Scientist: The target is RNA polymerase subunit sigma-24 from Micrococcales.

Target sequence: MPSPPSPEERFTALFERTRLPLLAYAVRRVVDPADAADVVAETYLVAWRRLDDVPQGDEARPWLFGVARKVLANHHRGERRRVALADRLRDHLVEEVVPAFELADAGEEAPVLRAMRRLPDDDRELLRLVAWEELARDEIAVVMGRSRATVRVRLHRARKRLEKLMGELAEDPARELSSAAVQRN

Starting minibinder: MDLEEKAEKLVELLEEAEKGDGDKKDKAKEFLKEYFSDDMYKSIVGMIDDGWSISMIILYLIIMKLIKQQ

Predicted starting complex, target first:
Amino acid sequence: MPSPPSPEERFTALFERTRLPLLAYAVRRVVDPADAADVVAETYLVAWRRLDDVPQGDEARPWLFGVARKVLANHHRGERRRVALADRLRDHLVEEVVPAFELADAGEEAPVLRAMRRLPDDDRELLRLVAWEELARDEIAVVMGRSRATVRVRLHRARKRLEKLMGELAEDPARELSSAAVQRN
Amino acid sequence: MDLEEKAEKLVELLEEAEKGDGDKKDKAKEFLKEYFSDDMYKSIVGMIDDGWSISMIILYLIIMKLIKQQ
């Protein structure tokens, strides 16, 4: 019988399974891709401190996204770790993700993305978790810290709000400009 | 040599290996065996052999350094 894994072995296995989806989650939500490195590192530090709370198997991913969501909420742009190794990480990540990031920004923004910017923050996050992270309702409940029933209701509402906003933006470019001015004021 | 200095030297060797000098990959593994714990050696050699990007190995090193400081 093999010995039970040490905490370090359990953490390393978690890191191996989750690092890429967690990085993708962070990159999609920061303005500067270099900030994603700090978000991911801080998320894993929380996971280490709470290693016994991390679910086994595929359920670890939504748990980590929940931690990352809280880390992102408290993250301040430009507050990066000032150590040589962190700078190297940021440089390598920028080289790895910037071509894909620039390619995604090259065209006109899709109407759905414009409509999503006008949604409340939680509605937008619910729709992103479905569309980008492809999470099921149970997993979204974990990320958001809500019940499955609440997620179901809010997701339905978020979809309806998105549909309404897309219809409004398609009908009236001048109203689109007027609404943006009021919102920014 | 503290852990940050060891990690920086390791990253140097991995960056040189990425430039196509396969001899530097073997030197990185020798450096790991000499200066890192057996557990970290096994983990990082596995990452190198599995073709992980340098960025992911650096991220792991940063996290392990921060963990050991707590």

Every structure and outcome here is computed rather than measured.

What happens to predicted affinity when S53A is introduced into the binder?

Colleague: It rises, and this mutant becomes the reference. Serine and alanine at this loop position both only graze target E96, and binder E8 loses a backbone hydrogen bond to target R88, so the contacts don't explain the gain.

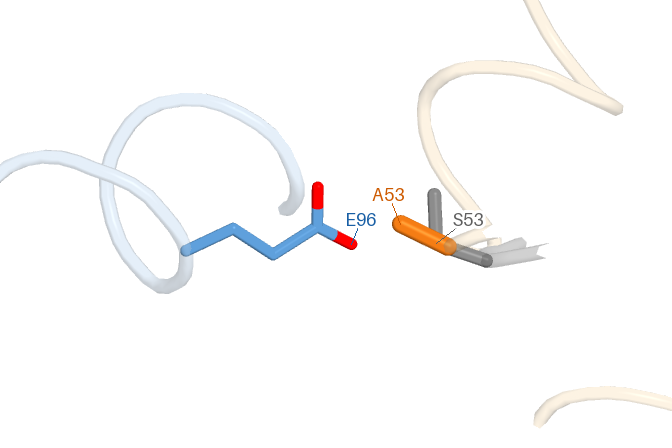
S53A beside target E96, with the old side chain gray, the new one orange and the target's residues blue. Throughout, dashed lines are the polar contacts of just the one model drawn; the text goes by what most predictions agree on, which may be fewer bonds.

Scientist: Does L59F cost us anything in binding?

Colleague: Yes, a great deal of predicted binding is lost, so L59 stays. From binder helix 4, leucine nestles against target F15, V40, A41 and L89. Phenylalanine trades F15 and A41 for L23 and A37, while binder S55 leaves target L93. The ring is probably too bulky to sit as leucine does.

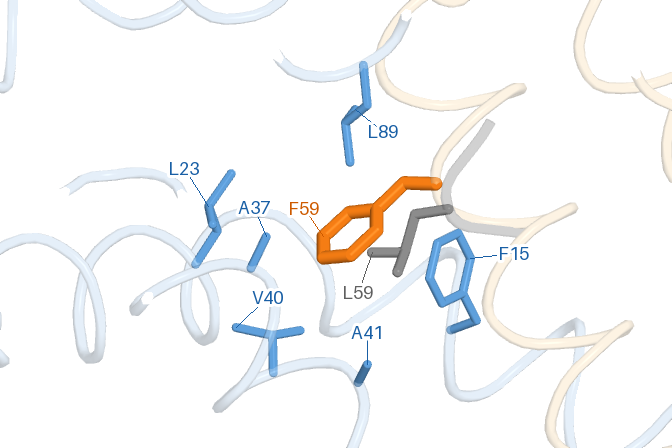
L59F among target F15, L23, A37, V40, A41 and L89.

Scientist: Is E12D+I54L an improvement over the reference?

Colleague: Yes, a predicted improvement, and both mutations carry forward. In binder helix 1, E12 hardly reaches target R88, whereas D12 forms a salt bridge with it. Binder position 54 rests on target H92 either way. The charge pairing is a plausible cause, but neither mutation is tested alone.

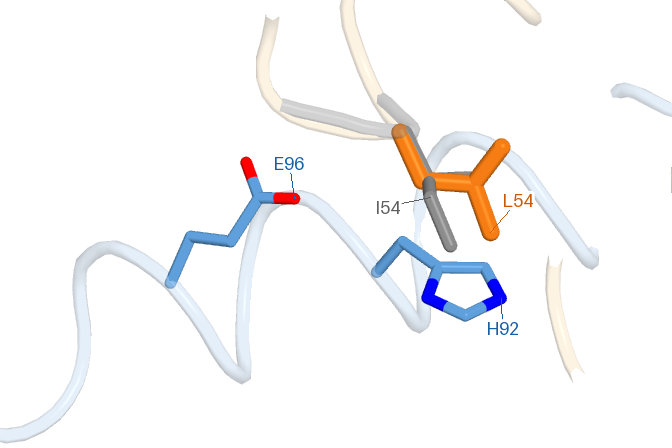
I54L near target H92 and E96.

Scientist: Evaluate E15Q+L54P: better binder, worse binder, or equivalent?

Colleague: A far worse binder, by prediction, so the reference stands. Neutral Q15 keeps the hydrogen bond to target H92 but loses the salt bridge to target R88. P54 gives up leucine's contact with H92, and neighbouring binder S55 loses its backbone hydrogen bond to target E96. Either the missing charge or proline's constrained backbone could be responsible.

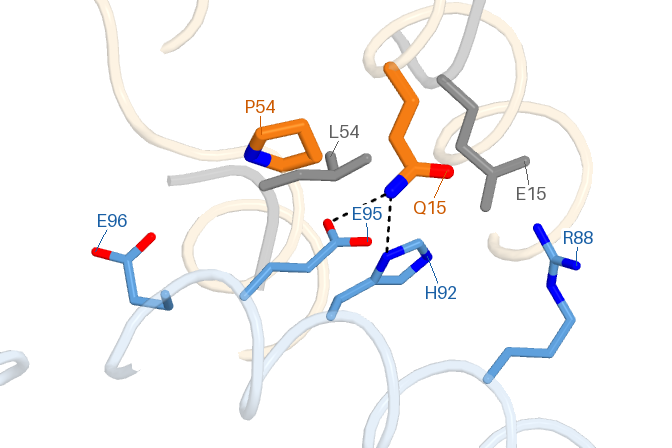
E15Q+L54P with target R88, H92, E95 and E96.

Scientist: What happens to affinity with L54F?

Colleague: Predicted affinity falls, and we keep L54. Phenylalanine still lies against target H92 and even adds a backbone hydrogen bond to target E96, so the contacts offer no clear reason.

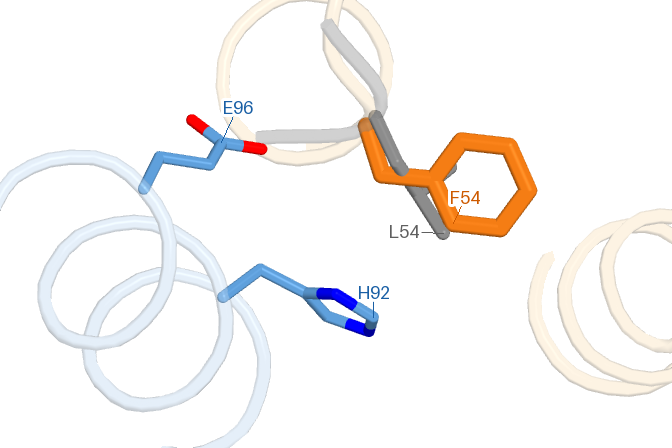
L54F beside target H92 and E96.

Scientist: Does I62Y cost us any binding?

Colleague: No, it gains predicted binding and becomes the reference. Isoleucine in helix 4 touches target L85 and L89; tyrosine keeps L85 and exchanges L89 for A41 and A86. Binder A7 and I58 also meet L85 as binder V11 leaves it, and binder I63 reaches A41. The larger side chain seems to help by spanning separate target helices.

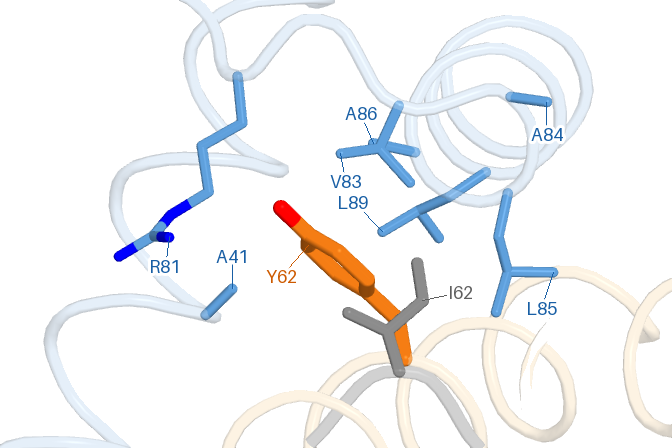
I62Y among target A41, R81, V83, A84, L85, A86 and L89.

Scientist: Is L59V+L66Y an improvement over that reference?

Colleague: No, it's predicted to be a large step backward, and both are dropped. V59 retains target F15 and L89 but loses V40, while Y66 retains target L45 but loses R81. Binder I63 also shifts from target F15 to L45. Valine may be too short for its hydrophobic patch, though tyrosine could share the blame.

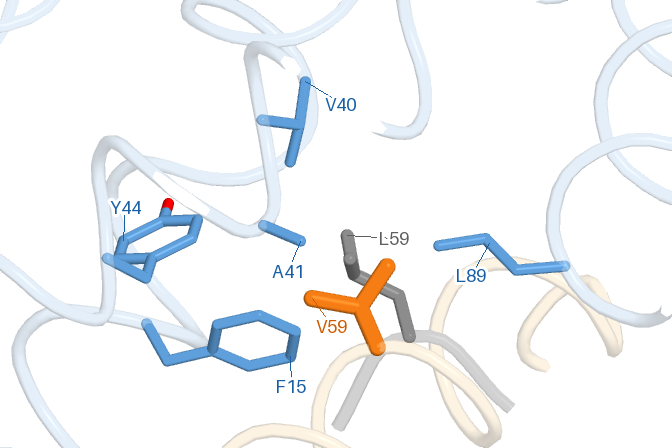
L59V among target F15, V40, A41, Y44 and L89.

Scientist: How does E15R+L61W come out: better, worse, or equivalent?

Colleague: Far worse in the prediction, so neither is kept. This mutant cannot be placed reliably on the target, leaving its contacts unknown. In the reference, binder E15 pairs with target R88 and hydrogen-bonds to target H92, while binder L61 just brushes target L85. Arginine might repel R88, but the bulky tryptophan may matter too.

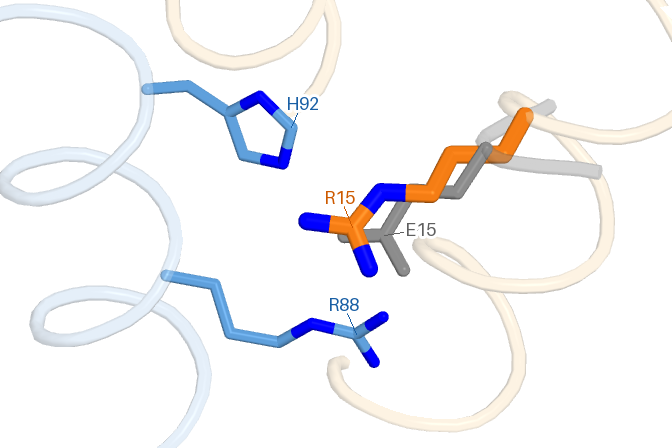
E15R near target R88 and H92, with the mutant laid onto the reference's pose.

Scientist: What does I58T do to affinity?

Colleague: Predicted affinity holds steady, and I58 stays. Threonine keeps contact with target L89 and H92, loses target L85, and adds a hydrogen bond to H92. The polar gain may offset the hydrophobic loss.

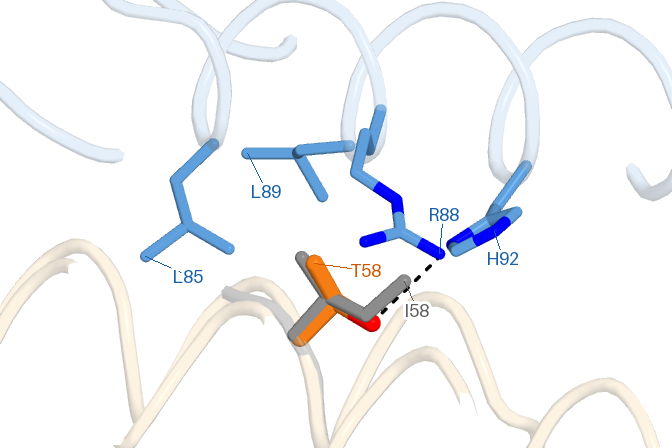
I58T with target L85, R88, L89 and H92.

Scientist: Is there a binding cost to L61M?

Colleague: No cost; modelled binding holds, and the reference is unchanged. Both side chains only skim target L85, suggesting that this helix 4 position is peripheral. Binder E8 loses its backbone hydrogen bond to target R88 without evident penalty.

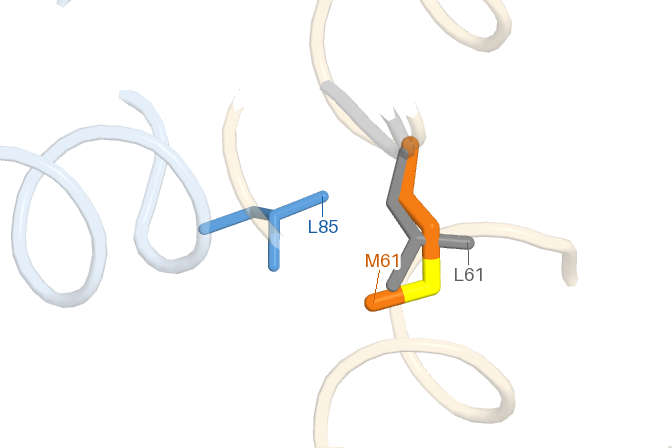
L61M beside target L85.

Scientist: Does M56L+I63V improve on the reference?

Colleague: Yes, it's a computed improvement and the new reference. Both sit in helix 4. L56 stays against target R19 and L20 but loses L23, and V63 stays against target F11, A41 and Y44 but loses F15. Shorter side chains may let the helix settle more comfortably, but the contacts don't establish that, or which mutation helps.

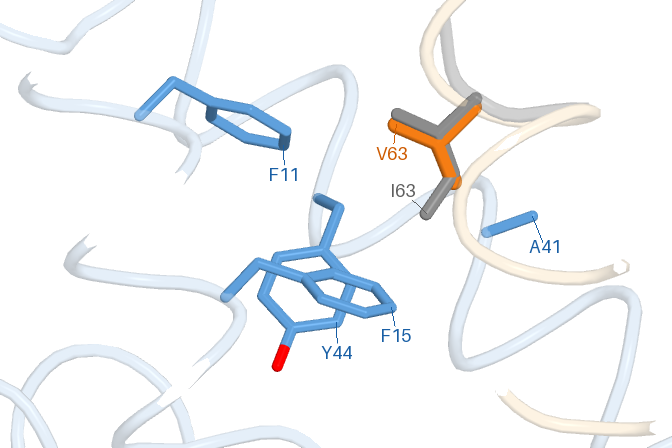
I63V among target F11, F15, A41 and Y44.

Scientist: Evaluate S43K+Q70K: better, worse, or equivalent?

Colleague: A worse predicted binder, so both are set aside. K43 in helix 3 leans on target T12, which serine scarcely reached. At the binder's tail, Q70 lay against target L45 and R49, whereas K70 puts a positive charge near R49. Target E8 also loses its contact with binder M64 and its salt bridge with binder K68. Repulsion and those losses could both contribute.

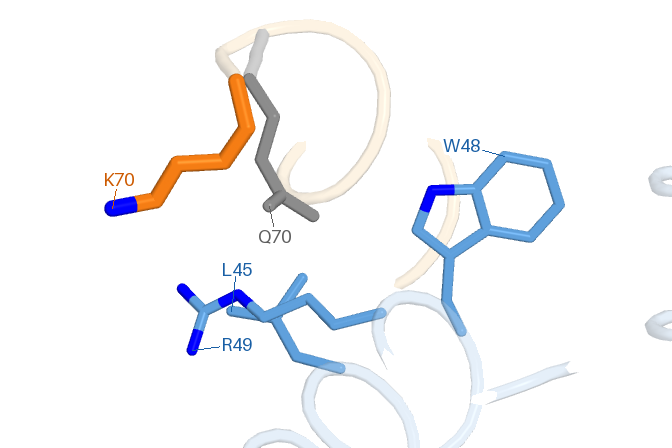
Q70K near target L45, W48 and R49.

Scientist: What happens to affinity when the binder takes E8A?

Colleague: It is expected to hold steady, and the reference keeps E8. Alanine in helix 1 loses the salt bridge to target R88 and the hydrogen bond to target L85's backbone, but retains the backbone hydrogen bond to R88. Binder D12 and E15 still pair with that arginine, perhaps making this acid dispensable.

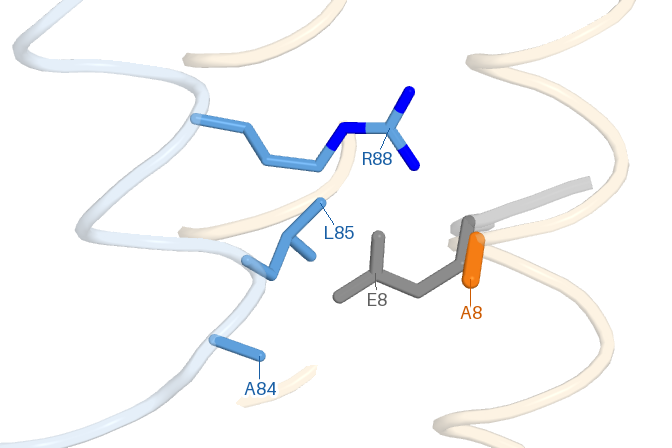
Binder mutation E8A beside target A84, L85 and R88.

Scientist: Does Y60L+L66M cost us anything?

Colleague: Yes, predicted binding drops sharply, and the reference stands. No trustworthy arrangement of the complex emerges, so only the old contacts are known. Binder Y60 hydrogen-bonds to target T12 and presses on T12 and F15, while binder L66 meets target L45 and R81. Leucine lacks tyrosine's hydroxyl and ring, which may matter, but its effect can't be separated from methionine's.

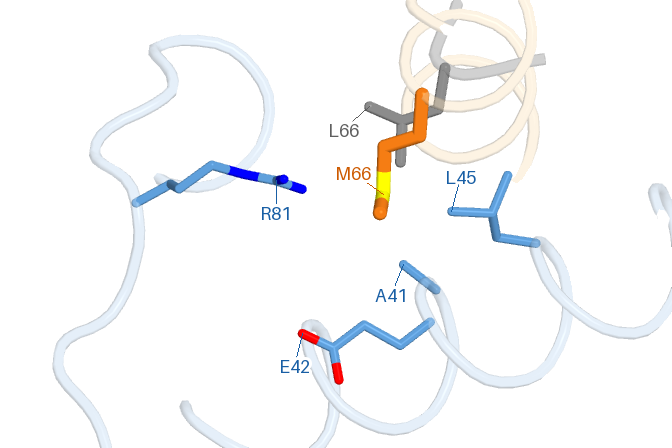
L66M with target A41, E42, L45 and R81.

Scientist: Is V11Y an improvement over the reference?

Colleague: No, it's a big predicted step backward, so V11 stays. Valine in helix 1 sits against target R88. Tyrosine keeps that contact, hydrogen-bonds to R88's backbone and reaches target H92. However, binder E15 stops resting on H92, binder E8 loses its backbone hydrogen bond to R88, and binder L56 leaves target R19. The ring probably crowds out existing interactions.

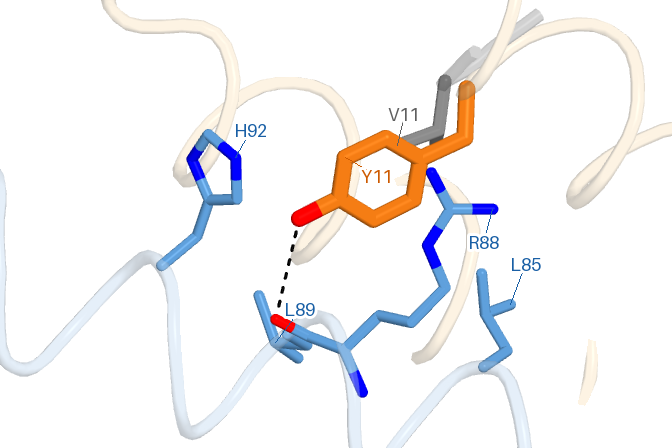
V11Y among target L85, R88, L89 and H92.

Scientist: Which design is best overall?

Colleague: The one carrying E12D+S53A+I54L+M56L+I62Y+I63V, which is predicted to bind far better than the start and has a confidently modelled interface.

Final sequence: MDLEEKAEKLVDLLEEAEKGDGDKKDKAKEFLKEYFSDDMYKSIVGMIDDGWALSLIILYLYVMKLIKQQ

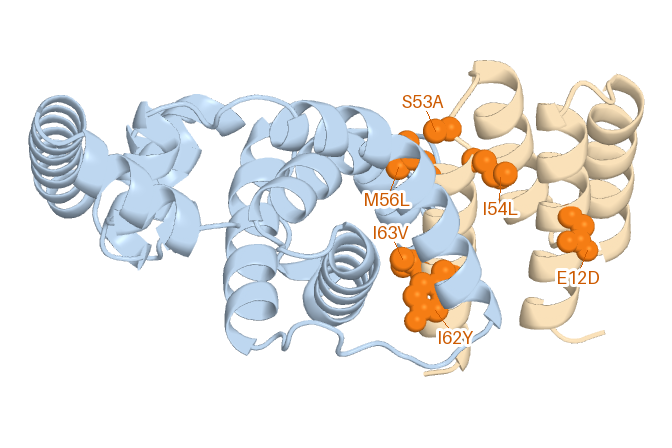
The whole final complex, with the target pale blue, the binder pale orange and side chains that differ from the start as orange spheres.

Scientist: So what does this target want from a binder?

Colleague: The predictions favor a largely hydrophobic helix 4 with carefully sized side chains. That means leucine at 59 against target F15, V40 and L89, tyrosine at 62 spanning target A41 and L85, and leucine at 54 on target H92. Binder L56 and V63 are favored as a pair, while binder W52, Y60, L66 and I67 extend the interface over target F15, T12, L45 and W48.

Around that core, they favor complementary charges: binder acids at 12 and 15 facing target R88, and binder K68 facing target E8. Binder positions 8, 58 and 61 tolerate the substitutions tried.

They disfavor the aromatic rings tried at binder positions 11, 54 and 59. Less certainly, because the mutations came in pairs, they argue against losing the acid at 15, placing proline at 54, shortening L59, replacing Y60 or L66, and bringing a positive charge near target R49.